Nanobody mutations against a putative Se/S carrier protein-like domain

The target is a putative Se/S carrier protein-like domain-containing protein from Eubacteriales: MEYYYAGVEIRSHAFILERRLKDEGIKCEITYMPRELMTDLCNLGVRFQHENLRKAIDIIRHLGLPGCKLYKEVVTPDRLYYYDIHV

The starting binder is this nanobody, numbered sequentially along its chain: QVQLVESGGGLVQAGGSLRLSCAASGRTSSIRQMGWFRQAPGKEREFVAAINLIGGGTYYADSVKGRFTISRDNAKNTVYLQMNSLKPEDTAVYYCAASLPIIVGSTRPEDYDYWGQGTQVTVSS

Structure prediction before any mutation:
């Protein structure tokens, strides 16, 4: 199962993004970003599943939230990976 | 493609210090993790240290904890390895490595996408 994290620099932007994704029927949740993806500016984000990726990307691009970064989480039996997704 | 160039190796007496540098060039904007490995003659390449280029988290092999420090210069796409309290067993060719994704807790060479040519560190007793 693949998950995606959209990190934000401003806490209220996480709520805006979550609300907009849910309005479009995307299951998602506000969460702290994985430790490896946290920065001084970004510790909160929205998590959602792969099957919603294309729609979520379109929503993120339309919102234009400053500093919003999208990451793919890939879990294997012995490794955890985080990849940048261009938005 | 990414190119990695190590510098700062040399000969030093036991107890001494050296600072290695690794400059990344080319398509560096996608690199998210950089690290150092070393290889002594007749031995397998072993993990030394790595740094996460998003949040700055660091990892160290047990054999170097407390003596070596990995750091980065965001403006220059450069990572450093400060090696203090050097021992003869630290003698090796040191390689810089980089990976496109963050690989949580990875100490394996096969997890890294790009490699430098290496710089020799020799610690005399």
């Amino acid at each position: 199962m693949e998950y995606y994290y959209a990190g934000v620099e401003i806490r209220s932007h996480a709520f805006i993004l979550e609300r907009r994704l849910k309005d479009e029927g995307i299951k998602c949740e506000i969460t702290y970003m994985p430790r490896e993806l946290m920065t001084d500016l970004c510790n909160l984000g929205v998590r959602f599943q792969h099957e919603n990726l294309r729609k979520a990307i379109d929503i993120i691009r339309h919102l234009g939230l400053p500093g919003c970064k999208l990451y793919k989480e890939v879990v294997t039996p012995d490794r955890l990976y985080y990849y940048d997704i261009h938005v | 493609q990414v190119q990695l160039v190590e510098s700062g190796g040399g000969l030093v007496q036991a107890g001494g210090s050296l600072r290695l540098s690794c400059a990344a060039s080319g398509r560096t904007s996608s690199i998210r993790q950089m690290g150092w490995f070393r290889q002594a003659p007749g031995k397998e390449r072993e993990f030394v240290a790595a740094i996460n280029l998003i949040g700055g988290g660091t990892y160290y092999a047990d054999s170097v904890k407390g003596r070596f420090t990995i750091s980065r210069d965001n403006a220059k796409n450069t990572v450093y390895l400060q090696m203090n309290s050097l021992k003869p067993e630290d003698t090796a060719v040191y390689y810089c490595a980089a990976s496109l994704p963050i690989i949580v807790g990875s100490t394996r060479p096969e997890d890294y996408d790009y490699w430098g040519q290496g710089t020799q560190v020799t610690v005399s007793s």

All structures and outcomes here come from computation, and none has been measured.

What does Ile103→Glu do in the binder's CDR3? Prediction: it is strongly deleterious. Ile103 lies against target Tyr81, whereas the glutamate variant has no reliable binding pose. A charged carboxylate is probably a poor substitute for hydrocarbon beside that ring.

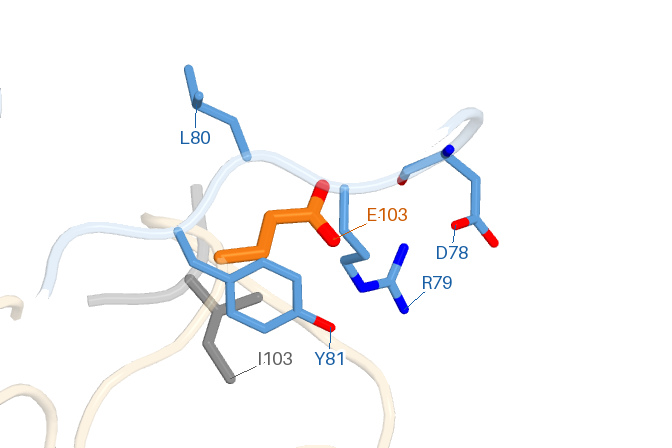
Ile103→Glu overlaid on the earlier pose near target Arg79 and Tyr81, with the old side chain gray, the new orange and the target blue. Here and below, any dashes link polar atoms that lie close in one sampled model; some don't hold up in repeat predictions, and the text doesn't count them.

How about Ile54→Asn/Ile102→Arg, in CDR2 and CDR3? Prediction: the pair is highly deleterious. Ile54 rests on target Leu37 and Tyr71, while Ile102 meets target Glu36 and Tyr82 and forms a backbone hydrogen bond with the latter. The variant cannot be placed confidently, perhaps because polar groups replace nonpolar packing.

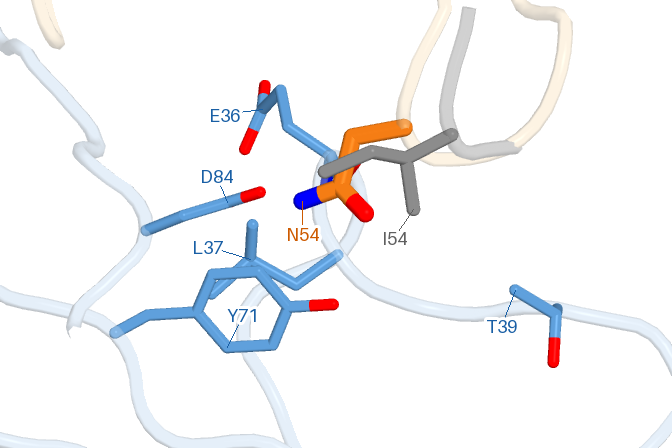
Ile54→Asn overlaid on the earlier pose near target Leu37 and Tyr71.

What follows from Asn52→Asp/Pro101→Val? Prediction: a large deleterious effect. Asn52 hydrogen-bonds to the backbone of target Glu36, and Pro101 sits on target Tyr81 and Tyr83. No dependable pose remains. Aspartate might repel the glutamate, or valine might loosen CDR3.

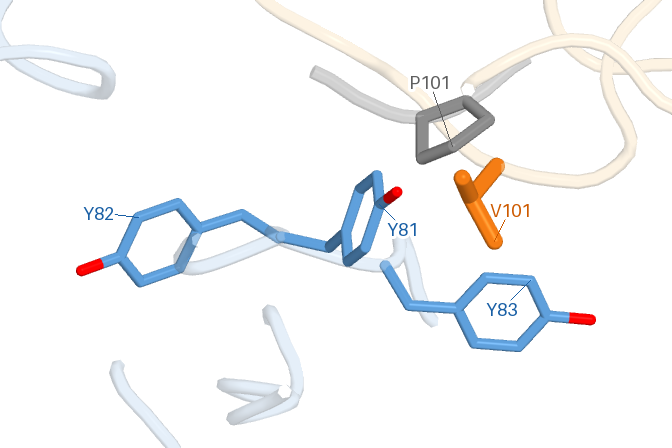
Pro101→Val beside target Tyr81, Tyr82 and Tyr83.

Does Gln33→Thr in CDR1 matter? Prediction: it is neutral, and the starting design stays the running best. Neither side chain touches the target consistently. Elsewhere, binder Asp111 gains a hydrogen bond to target Tyr81, while Ile54 loses target Tyr71 and Ile102 loses target Glu36, changes that may offset each other.

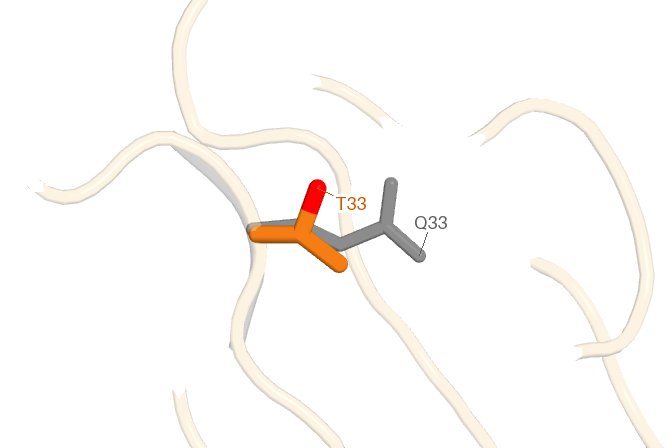
Gln33→Thr, with no target residue near enough to draw.

What happens with Val104→Asn in CDR3? Prediction: this is severely deleterious. Valine nestles against target Glu36, Leu80 and Tyr82, and its backbone hydrogen-bonds to that of Leu80. With asparagine the pose becomes uncertain, suggesting that the site needs a compact, nonpolar residue suited to strand pairing.

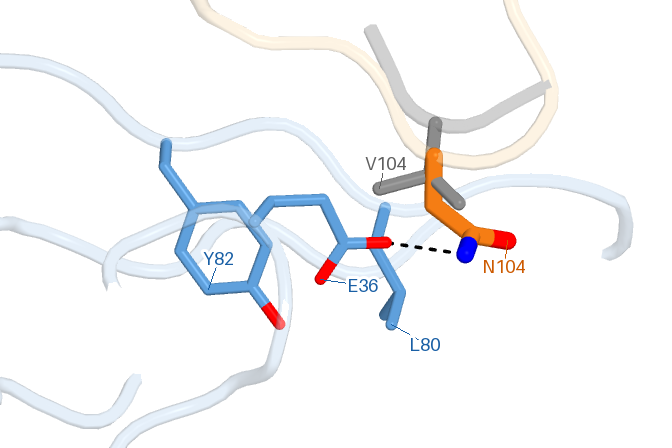
Val104→Asn beside target Glu36, Leu80 and Tyr82.

And Ile102→Leu/Val104→Trp? Prediction: together they are strongly deleterious. The original residues pair with the backbone of the target strand at Tyr82 and Leu80, but the variant finds no convincing pose. Tryptophan may be too bulky, although leucine's share is unknown.

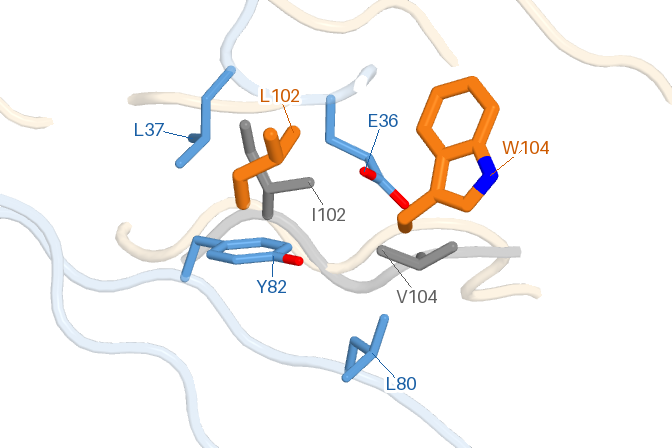
Ile102→Leu/Val104→Trp near target Glu36, Leu80 and Tyr82.

How does Asn52→Arg/Arg108→His fare? Prediction: it is deleterious by a wide margin, with no trustworthy pose. The mutations remove the asparagine that bonds to target Glu36 and the arginine that forms a salt bridge with target Asp78 and leans on target Arg79. Mostly uncharged, histidine would probably replace that bridge poorly.

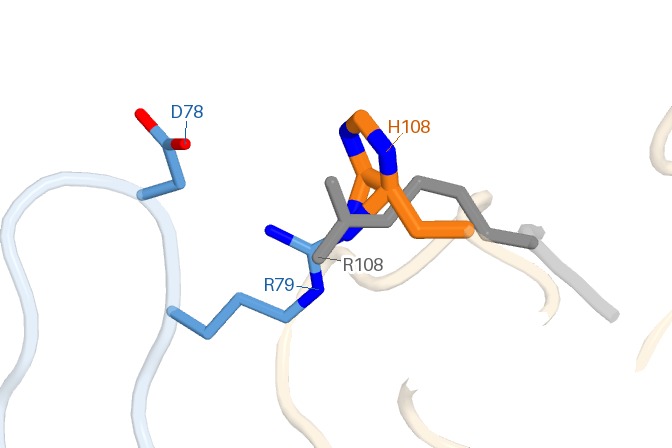
Arg108→His beside target Asp78 and Arg79.

What comes of Gly55→Ser in CDR2? Prediction: the mutation is beneficial, and this becomes the running best. Glycine only grazes target Glu36 and Met38, and serine does the same while also brushing target Arg35. Such faint contacts hardly explain the gain, though serine may steady the loop.

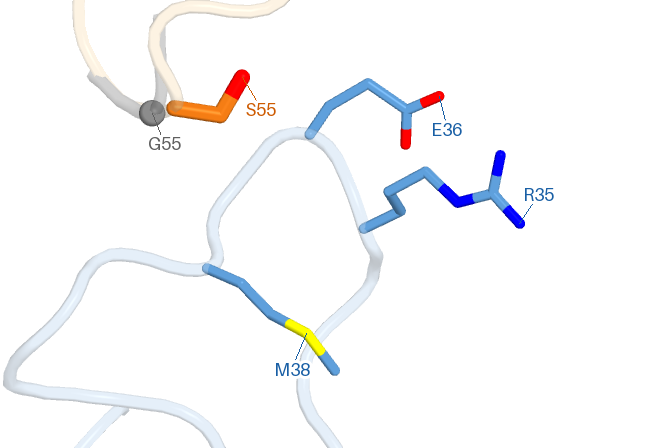
Gly55→Ser near target Arg35, Glu36 and Met38.

From there, what about Ser55→Asn/Ile102→Arg? Prediction: the effect is large and deleterious. Serine's light touch and isoleucine's fit against target Glu36 and Tyr82 give way to an unreliable pose. Both variants with Arg102 fare badly, which casts suspicion on it without isolating it.

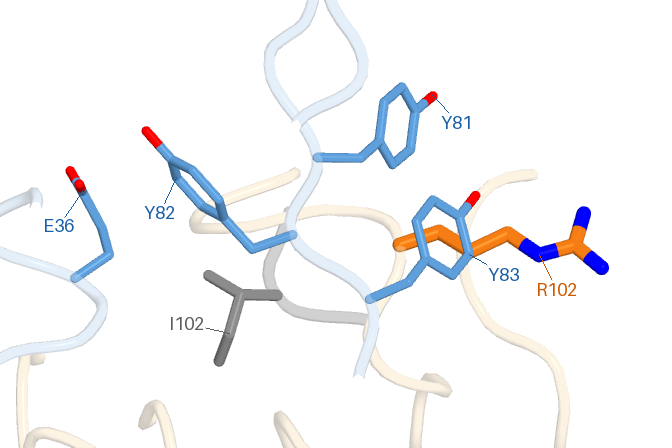
Ile102→Arg overlaid on the earlier pose near target Glu36 and Tyr82.

Where does Ile102→Pro/Arg108→Asn lead? Prediction: to a strongly deleterious result, without a credible pose. Proline lacks the amide hydrogen that Ile102 can offer the backbone of target Tyr82, and asparagine cannot form a salt bridge with target Asp78. Either could be responsible.

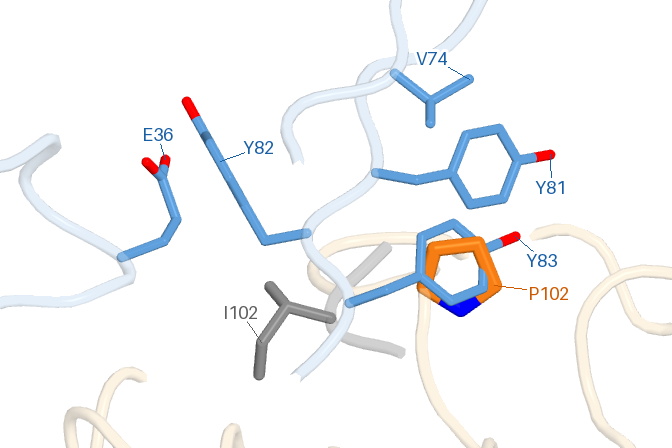
Ile102→Pro overlaid on the earlier pose near target Glu36 and Tyr82.

What does Ser106→Ala/Thr107→Asp bring to CDR3? Prediction: the pair is beneficial, and both mutations enter the running best. Position 106 just skims target Arg79 before and after. At 107, a similar glancing contact becomes a salt bridge, and binder Gly105 gains a backbone hydrogen bond to the same arginine. Charge pairing is the likeliest cause, though aspartate is not tried alone.

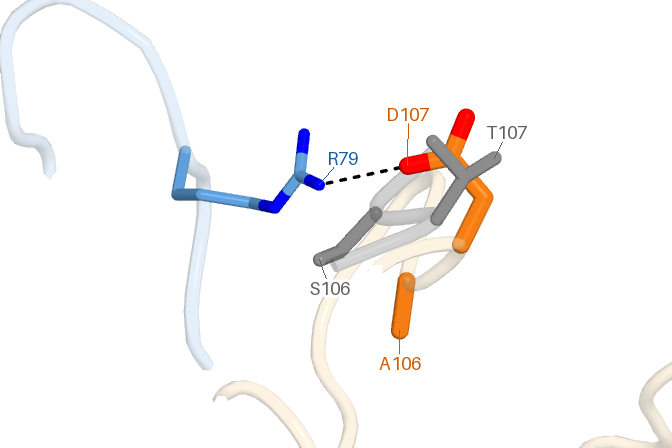
Ser106→Ala/Thr107→Asp beside target Arg79.

What is the effect of Asn52→Tyr/Ile103→Val? Prediction: it is beneficial, so both are carried forward. Tyrosine trades a hydrogen bond to the backbone of target Glu36 for packing against that residue. Valine keeps isoleucine's contacts with target Arg79 and Tyr81. Binder Asp111 now presses on Arg79, while Gly105 loses its hydrogen bond. A broad ring and a trimmer side chain may improve the fit, but their contributions cannot be separated.

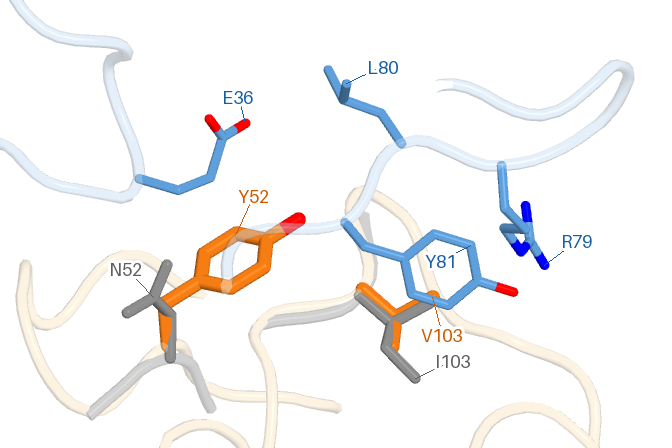
Asn52→Tyr/Ile103→Val near target Glu36, Arg79 and Tyr81.

How does the binder respond to Arg32→Lys/Val103→Leu? Prediction: the combination is very deleterious. Lysine in CDR1 preserves the salt bridge to target Asp84, and leucine still meets target Arg79 and Tyr81. However, binder Asp107 and Arg108 lose their bridges to target Arg79 and Asp78, and Asp111 stops packing on Arg79. Leucine's different branching may displace this part of CDR3, though lysine could contribute.

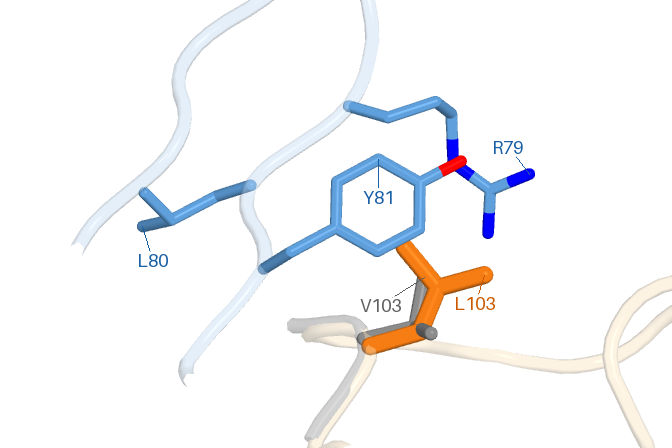
Val103→Leu beside target Arg79, Leu80 and Tyr81.

What about Pro101→Asp? Prediction: strongly deleterious. Aspartate touches target Tyr83 as proline does, but binder Arg32 no longer packs against target Asp84. Proline's rigid, nonpolar ring probably both shapes the loop and suits the tyrosine better than a charge does.

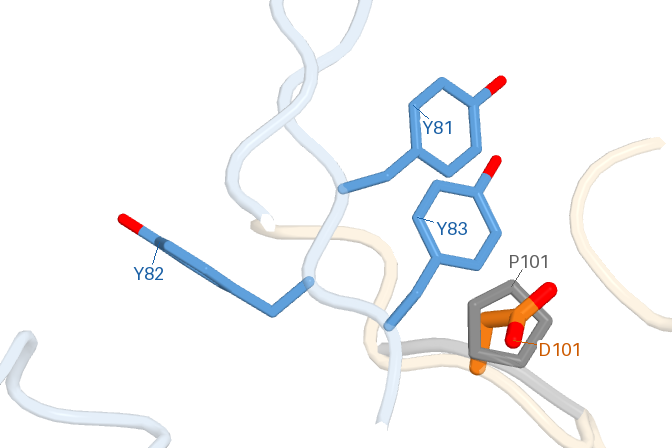
Pro101→Asp beside target Tyr81, Tyr82 and Tyr83.

Does Tyr52→Phe/Gly105→Pro change things? Prediction: yes, it is deleterious. Phenylalanine keeps the contact with target Glu36. Proline turns a faint touch on target Arg79 into packing and a backbone hydrogen bond, and binder Asp111 bonds to target Tyr81. Yet Val104 loses its packing on target Leu80 and Tyr82, which may outweigh those gains. The missing tyrosine hydroxyl could also matter.

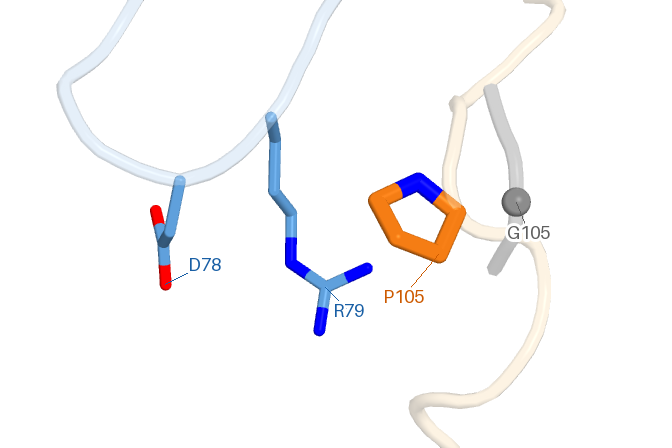
Gly105→Pro near target Asp78 and Arg79.

What results from Ser55→Gly/Ile102→Leu? Prediction: the outcome is deleterious. Ser55 by now rests against target Glu36, whereas glycine only brushes it and target Met38 and Thr39. Leucine retains isoleucine's packing and backbone bond. Undoing the earlier serine gain could account for this, so leucine is not necessarily at fault.

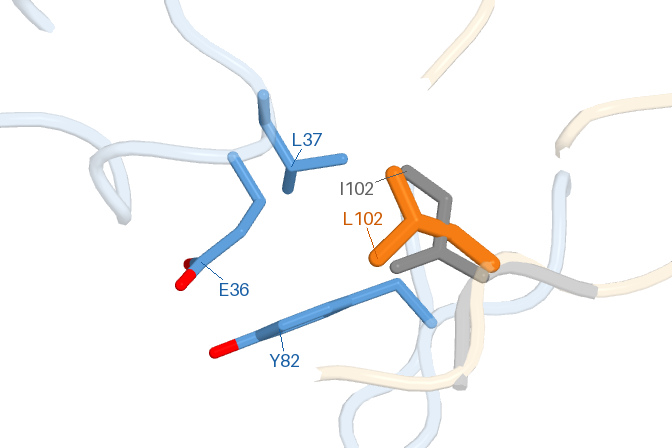
Ile102→Leu beside target Glu36, Leu37 and Tyr82.

And what of Ile102→Met/Val103→Ile? Prediction: this round is deleterious. Methionine keeps the old contacts and also reaches target Leu37, while isoleucine at 103 still meets target Arg79 and Tyr81. Binder Asp111 loses the packing on Arg79 that appeared in the round introducing Val103. That hints that valine fits better, although methionine's flexibility may also cost something.

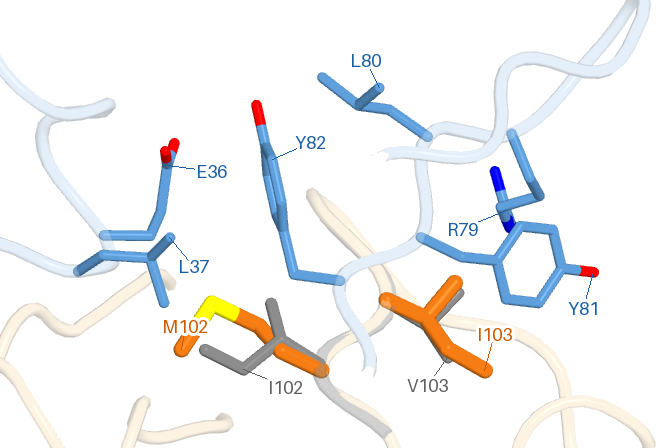
Ile102→Met/Val103→Ile near target Leu37, Arg79, Tyr81 and Tyr82.

The best design overall carries Asn52→Tyr/Gly55→Ser/Ile103→Val/Ser106→Ala/Thr107→Asp. Together these are predicted to be strongly beneficial relative to the start, with a confidently modelled interface: QVQLVESGGGLVQAGGSLRLSCAASGRTSSIRQMGWFRQAPGKEREFVAAIYLISGGTYYADSVKGRFTISRDNAKNTVYLQMNSLKPEDTAVYYCAASLPIVVGADRPEDYDYWGQGTQVTVSS

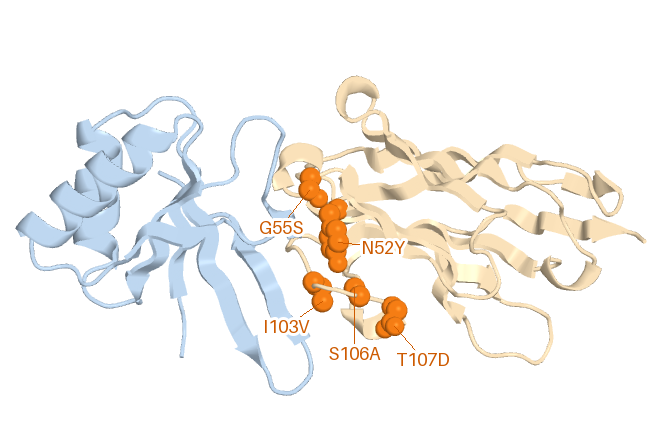
The final complex, with the target pale blue, the binder pale orange and side chains that differ from the start as orange spheres.

So what does this target want? The predictions favor a nonpolar CDR3 segment paired with its strand: binder Pro101 on target Tyr83, then the beta-branched Ile102, Val103 and Val104 along target Arg79 to Tyr82, with backbone bonds to Leu80 and Tyr82. Around this they favor complementary charges, with binder Asp107 and Asp111 at target Arg79, Arg108 at target Asp78, and Arg32 at target Asp84. In CDR2, they favor aromatic Tyr52 and small Ser55 against target Glu36, and hydrophobic Ile54 on target Leu37 and Tyr71.

They argue most clearly against acidic residues at binder positions 101 and 103 and asparagine at 104. On the less certain evidence of paired mutations, they also disfavor replacing Ile102 or Arg108, enlarging 103 or 104, and putting proline at 105. An added contact is not enough when the existing packing or salt bridges suffer.